# Designing a nanobody against PatD

The target is the heterocyst frequency control protein PatD from Tumidithrix elongata.

Target sequence: MTYTQPEERSMGNNQYIFLKEKLEKLKEELGQVSDRDTNSVKHLGQLHSEIQSFFQSQILDIPISSASSELEEKILSYYVELNKQLKLLGVDFTMLQVARNPTTWQQRQQQAIARLSTLISYCEALLEVRF

Starting nanobody, numbered sequentially along the chain: QVQLVETGGGSVQAGDSLTLSCAASERISSLYALGWYRQVPGKEREPVAALILSDGSANYADSVEGRFTISRDNAKNTMYLRMSSLKPEDTAVYYCAALDLDDISGFFWYWGQGTQVTVSS

A model of the two together, with the target as the first chain:
Amino acid sequence: MTYTQPEERSMGNNQYIFLKEKLEKLKEELGQVSDRDTNSVKHLGQLHSEIQSFFQSQILDIPISSASSELEEKILSYYVELNKQLKLLGVDFTMLQVARNPTTWQQRQQQAIARLSTLISYCEALLEVRF
Amino acid sequence: QVQLVETGGGSVQAGDSLTLSCAASERISSLYALGWYRQVPGKEREPVAALILSDGSANYADSVEGRFTISRDNAKNTMYLRMSSLKPEDTAVYYCAALDLDDISGFFWYWGQGTQVTVSS
């Protein structure tokens, strides 16, 4: 059985849980916004910005602690995908703010919801990764 | 890191046209998205136009639809906001913005310093 320090594993899991919970809240709120509700879209954009800042400072910038380089590489691959999808989510919110008709707005909303589901699944995968 | 510099702002009369330019320090063909925002003193910065480079789709705020056009010139490494039929309510500081998906260490949007546009009636 590979040794992994409990405190290092617990800290990583806490950060992934926190990220997952924030993404779930953002997804829930996005699903309740109607088209042309500009104040709610601005609020969602702020929540996204806070999530991205948390990910950068509390996950991406923290050295990965693991018992093996293979596990470390797997964790890093999820970080790369999370970072890419978080940036794309920011584009989604910008496009929601500038969308000019309800059909386009709804398409952008559904794309953002799908991206949030993908982000959440990456958090779940990180929680299942063994050190 | 992407550095952006806006130029082309100035004072014009209502009904005039004006084109803003944004020179980038990185090749814009490698970026994912480009955008223009504006800010009136005392109000929050608001999006005006956005362009997704992979498919060329452009979106505009309702207040500028049909009057403003976002575009780019990869050879000059520059993006543009062509503004026509300008109105006094278009008076603002205009900022260009860019997103680089390959920069995992960067910020969400890179911002320019802003350029003033003033439209007199």

None of these binders has been made or tested; all structures and binding effects are computed predictions.

## The binder's CDR loops

Problem: What happens with arginine in place of the binder's Ala33, Leu51 and Ser57, and tyrosine in place of Leu99?

Solution: The variant is predicted to bind more weakly, and the starting nanobody remains the working design. Leu99 packed against target Lys87, while the other three made little or no contact. The variant has no reliable pose, so its contacts cannot tell us why.

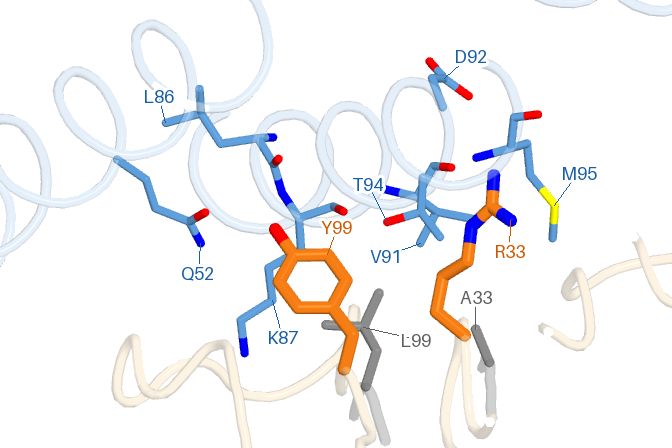
Tyrosine in place of Leu99 and arginine in place of Ala33, overlaid on the earlier pose near target Lys87 and Val91, with old side chains gray, new ones orange and target residues blue. The close-ups each come from a single predicted structure, whose polar contacts are dashed; the text goes by what most predictions agree on, which may be fewer bonds.

Problem: What about methionine in place of Asn59 and valine in place of Leu99?

Solution: The predicted effect is positive, and both mutations are kept. Met59 retains asparagine's contacts with target Met95 and Val98 and adds Ala99, a greasy patch that plausibly suits a nonpolar side chain. Val99 trades target Lys87 for Val91, which binder Phe108 now also touches. Either mutation could be responsible.

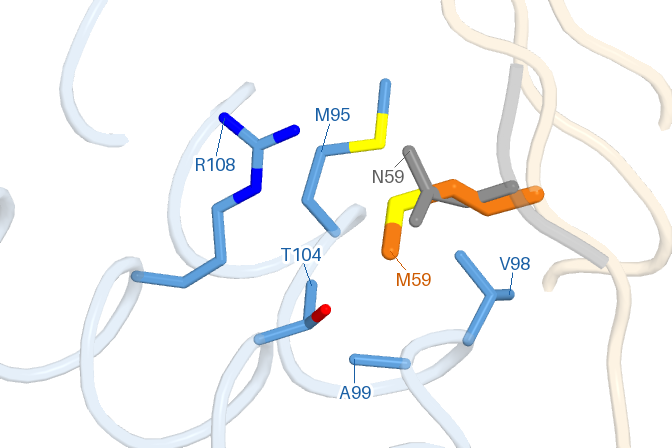
Methionine in place of Asn59, beside target Met95, Val98 and Ala99.

Problem: How does CDR3 respond to serine in place of Asp102, proline in place of Ile104, threonine in place of Gly106 and aspartate in place of Trp109?

Solution: Together they are predicted to improve binding greatly, giving a new working design with a shifted pose. Where isoleucine touched target Val80, Pro104 packs against Gln56 and Leu60 and makes a backbone hydrogen bond to Gln52. The backbone at 106 switches from target Gln56 to Gln52 and Lys87. Position 109 exchanges packing on target Thr94 for a salt bridge with Lys87, while 102 still has no steady partner. A stiffer loop and a complementary charge may both help, though neither is isolated.

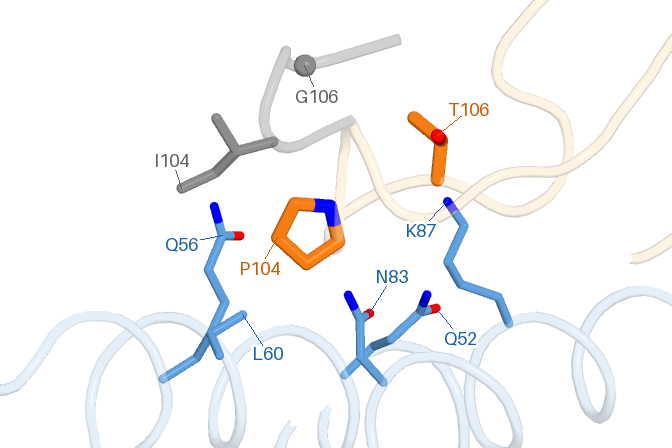
Proline in place of Ile104 and threonine in place of Gly106, with the old binder overlaid on the new pose, near target Gln52, Gln56, Leu60 and Lys87.

## CDR3 near target Gln52, Asn83 and Lys87

Problem: What follows from isoleucine in place of Leu101, glycine in place of Ser105, serine in place of Thr106 and tyrosine in place of Phe107?

Solution: The predicted effect is strongly negative, so the working design stands. Ile101 keeps its backbone bond to target Asn83 but loses leucine's packing. Position 105 remains marginal, and 106 loses its bonds to target Gln52 and Lys87. Tyr107 bonds to the backbone of target Gly45 but gives up Gln52 and Lys87. The loop seems to lose its anchoring, perhaps helped along by glycine's flexibility.

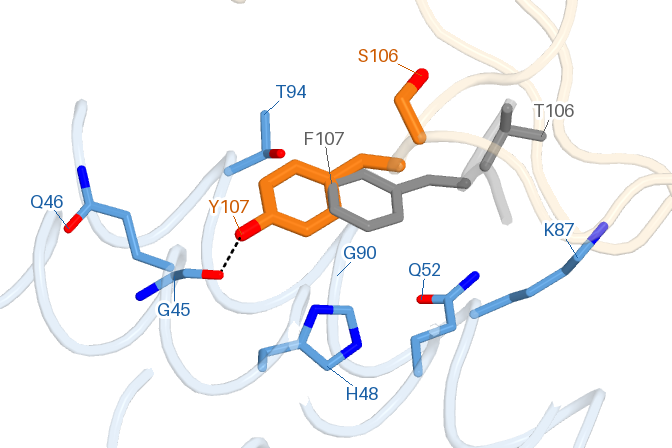
Tyrosine in place of Phe107 and serine in place of Thr106, near target Gly45, His48, Gln52 and Lys87.

Problem: And histidine in place of Leu101, alone?

Solution: This is predicted to improve binding and is carried forward. His101 keeps the backbone bond to target Asn83 but sheds leucine's packing on Asn83 and Lys84. Binder Tyr32 gains target Leu88, and a backbone bond to Lys87 appears at binder Asp100 as one disappears at Phe107. A polar side chain may suit these polar neighbors, but the contacts offer no clear explanation.

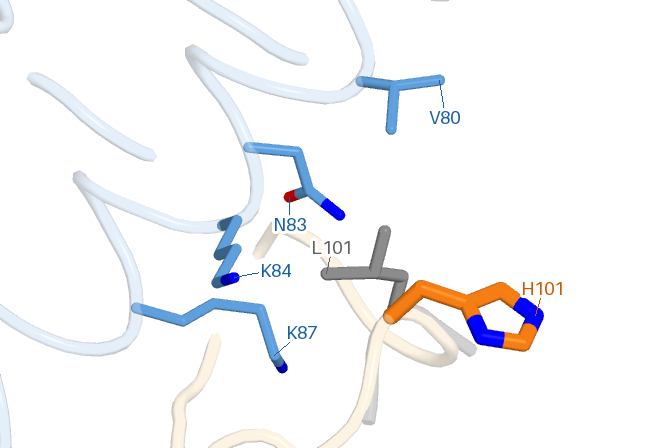
Histidine in place of Leu101, beside target Asn83 and Lys84.

Problem: What of leucine in place of Ile28, phenylalanine in place of Tyr32, leucine in place of His101 and isoleucine in place of Pro104?

Solution: Much weaker binding is predicted, and all four are dropped. Ile28 had no steady contact, but Tyr32 packed on target Lys84 and Leu88, His101 bonded to Asn83, and Pro104 engaged Gln52, Gln56 and Leu60. No dependable pose emerges, leaving the cause unresolved.

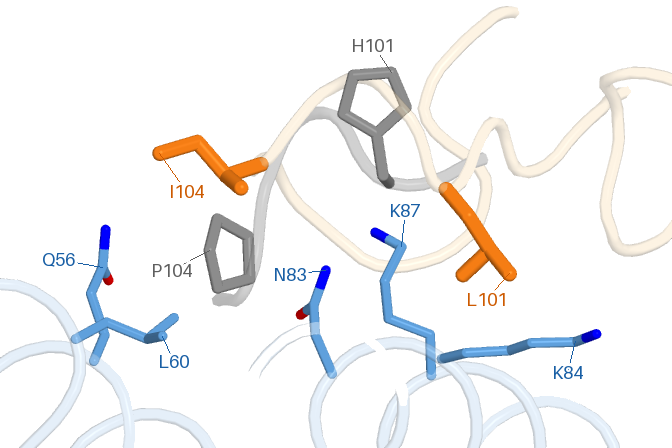
Isoleucine in place of Pro104 and leucine in place of His101, overlaid on the earlier pose near target Gln56, Leu60 and Asn83.

## Around target Leu88 and Val91

Problem: How does the binder fare with leucine in place of Ile52 and lysine in place of Ser105?

Solution: The pair is predicted to impair binding severely and is discarded. Position 52 moves from target Leu88 to Val91, and Lys105 packs on target Ser53 and Gln56 where serine only grazed the surface. Binder Thr106 loses its bond to Gln52 and Phe107 its packing on Lys87, suggesting that CDR3 is disturbed.

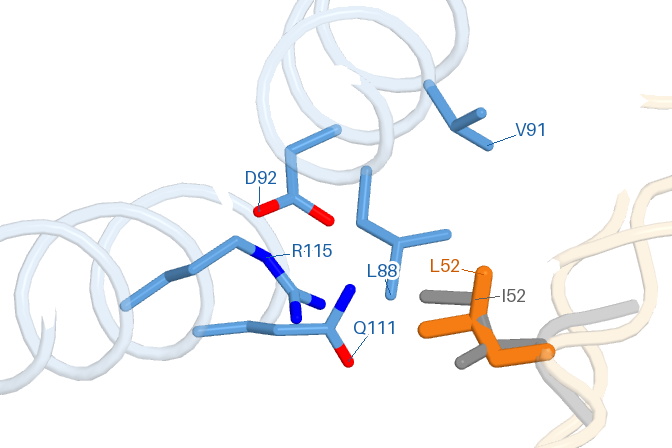
Leucine in place of Ile52, near target Leu88 and Val91.

Problem: What does phenylalanine in place of Ile52 do?

Solution: Predicted binding is essentially unchanged, and isoleucine stays. The ring keeps target Leu88 and adds Val91, while binder Phe107 gains contacts with Lys87 and Thr94. There seems to be room here, but extra contacts need not bring a benefit.

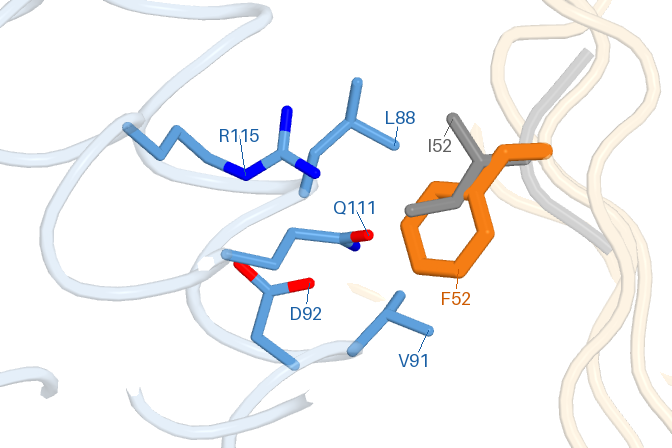
Phenylalanine in place of Ile52, near target Leu88 and Val91.

Problem: What about phenylalanine in place of the binder's Val99?

Solution: This variant is predicted to bind far more weakly, so valine stays. Valine now rests on target Lys87; the ring touches both Lys87 and Val91. However, binder Tyr32 loses Leu88, and His101 and Thr106 lose their bonds to Asn83 and Gln52. The added bulk probably pushes neighboring residues out of position.

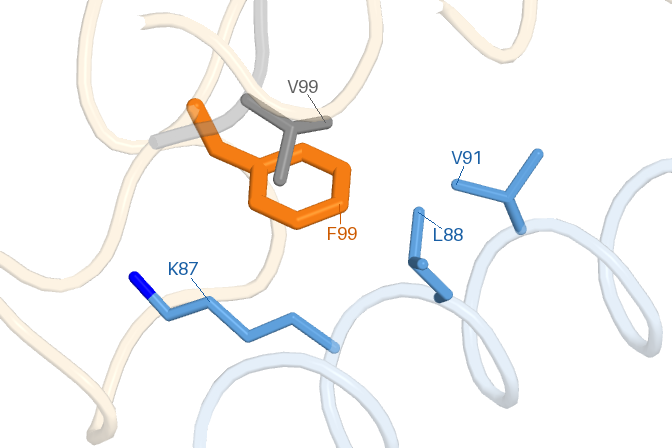
Phenylalanine in place of Val99, beside target Lys87, Leu88 and Val91.

## Along the CDR3 loop

Problem: Does serine in place of Thr106 matter on its own?

Solution: The predicted effect is neutral, and threonine is retained. Both backbone bonds, to target Gln52 and Lys87, survive, so the methyl group appears dispensable. This mutation alone therefore does not explain the earlier four-mutation variant that contained it.

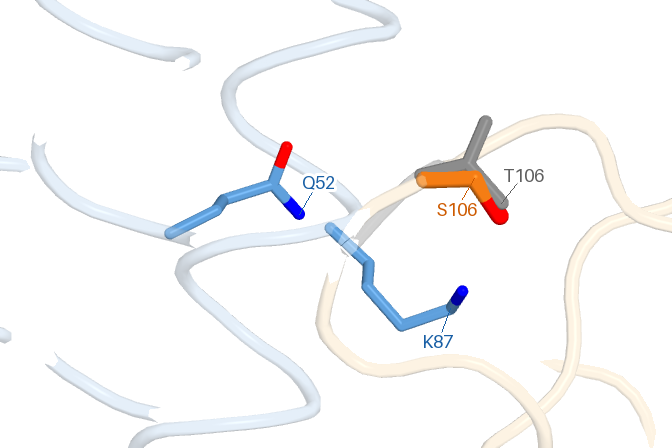
Serine in place of Thr106, beside target Gln52 and Lys87.

Problem: What results from glutamine in place of both Asp103 and Phe107, tyrosine in place of Pro104 and isoleucine in place of Phe108?

Solution: The predicted effect is negative, and none is kept. Gln103 preserves the backbone bond to target Lys87. Tyr104 adds packing on Asn83 but loses the Gln52 bond, as does binder Thr106. Phe107 packed on target Lys87, Gly90 and Val91, whereas glutamine only brushes the surface, and Ile108 loses Val91. Lost aromatic packing and lost hydrogen bonds may both contribute.

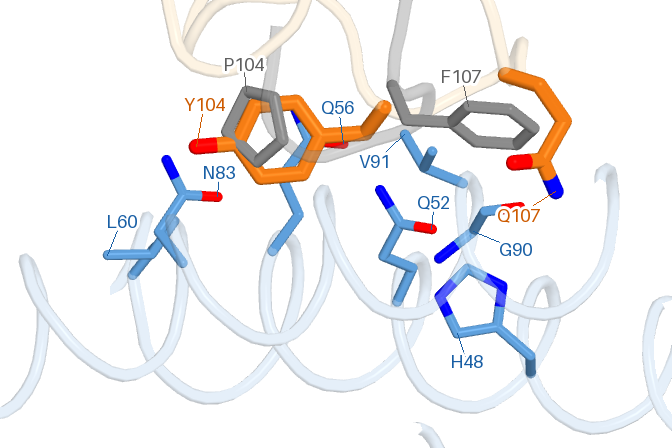
Glutamine in place of Phe107 and tyrosine in place of Pro104, near target Gln52, Gln56, Gly90 and Val91.

Problem: What happens with glycine in place of Asp100?

Solution: Binding is predicted to stay about level, and aspartate remains. The bond to target Lys87 comes from the binder's backbone, so glycine makes it too.

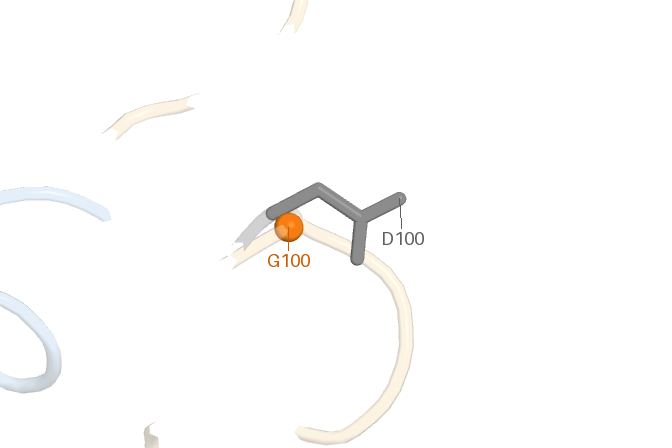
Glycine in place of Asp100, with no target residue close enough to be drawn.

Problem: And phenylalanine in place of Asp103?

Solution: It is predicted to impair binding and is set aside. The ring packs on target Leu60 and Asn83, giving up the backbone bond to Lys87. Binder Asp100 and Ser102 gain contacts with that lysine, but Pro104 loses Gln52 and Leu60. The ring may be competing for proline's spot.

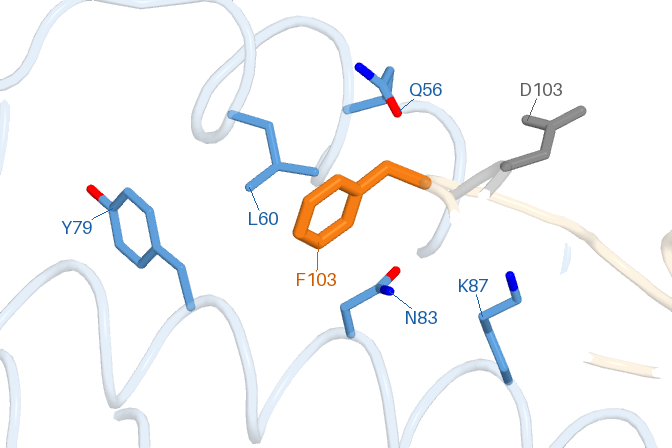
Phenylalanine in place of Asp103, near target Leu60, Asn83 and Lys87.

Problem: How does tryptophan in place of Phe107 compare?

Solution: Weaker binding is predicted, so phenylalanine stays. Tryptophan keeps target Lys87 and Gly90 and reaches His48 and Gln52, but leaves Val91. The larger ring may trade a good nonpolar fit for more polar surroundings.

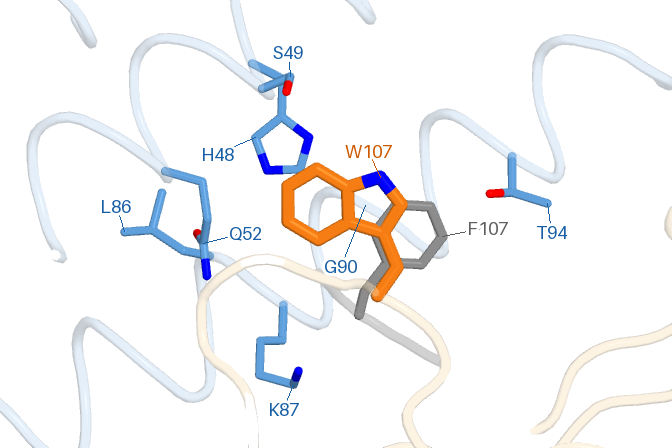
Tryptophan in place of Phe107, near target His48, Gln52, Lys87 and Gly90.

Problem: What does isoleucine in place of Pro104 do by itself?

Solution: The variant is predicted to bind more weakly, and proline is retained. Isoleucine keeps the Gln52 bond and Gln56 contact but trades target Leu60 for packing on Gln52 and Asn83. Binder Thr106 loses both backbone bonds, and Phe107 loses Lys87. Proline's rigid ring probably shapes the loop for its neighbors.

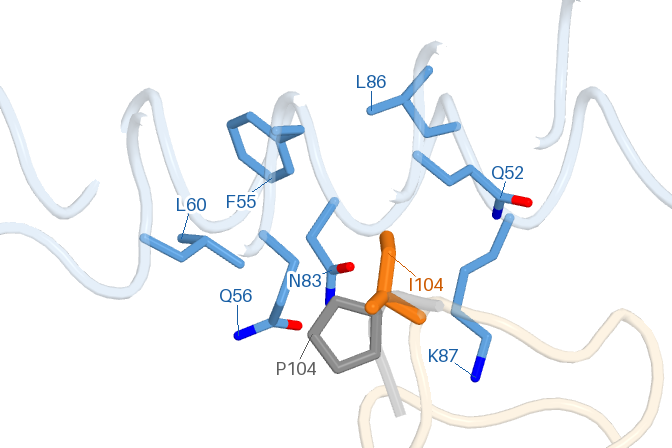
Isoleucine in place of Pro104, near target Gln52, Gln56, Leu60 and Asn83.

## The whole interface

The best design carries Met59, Val99, His101, Ser102, Pro104, Thr106 and Asp109, and is predicted to bind far more tightly than the starting nanobody.

Final sequence: QVQLVETGGGSVQAGDSLTLSCAASERISSLYALGWYRQVPGKEREPVAALILSDGSAMYADSVEGRFTISRDNAKNTMYLRMSSLKPEDTAVYYCAAVDHSDPSTFFDYWGQGTQVTVSS

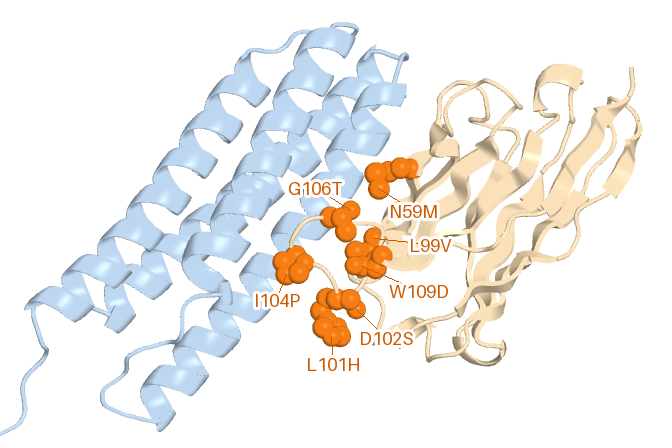
The final complex, target pale blue and binder pale orange, with side chains that differ from the start as orange spheres.

The predictions favor a CDR3 arranged around target Lys87, with backbone bonds from binder positions 100, 103 and 106 and a salt bridge from Asp109. They favor proline at 104, facing target Gln56 and Leu60, histidine over leucine at 101, and intact backbone bonds to target Gln52 and Asn83.

Nonpolar contacts complete the modelled interface: binder Tyr32 and Ile52 on target Leu88, Phe107 and Phe108 on Val91, and Met59 on Met95. Glycine at 100, serine at 106 and phenylalanine at 52 each appear tolerated. The predictions argue against phenylalanine at 99 or 103, tryptophan at 107, and added packing that costs CDR3 its hydrogen bonds.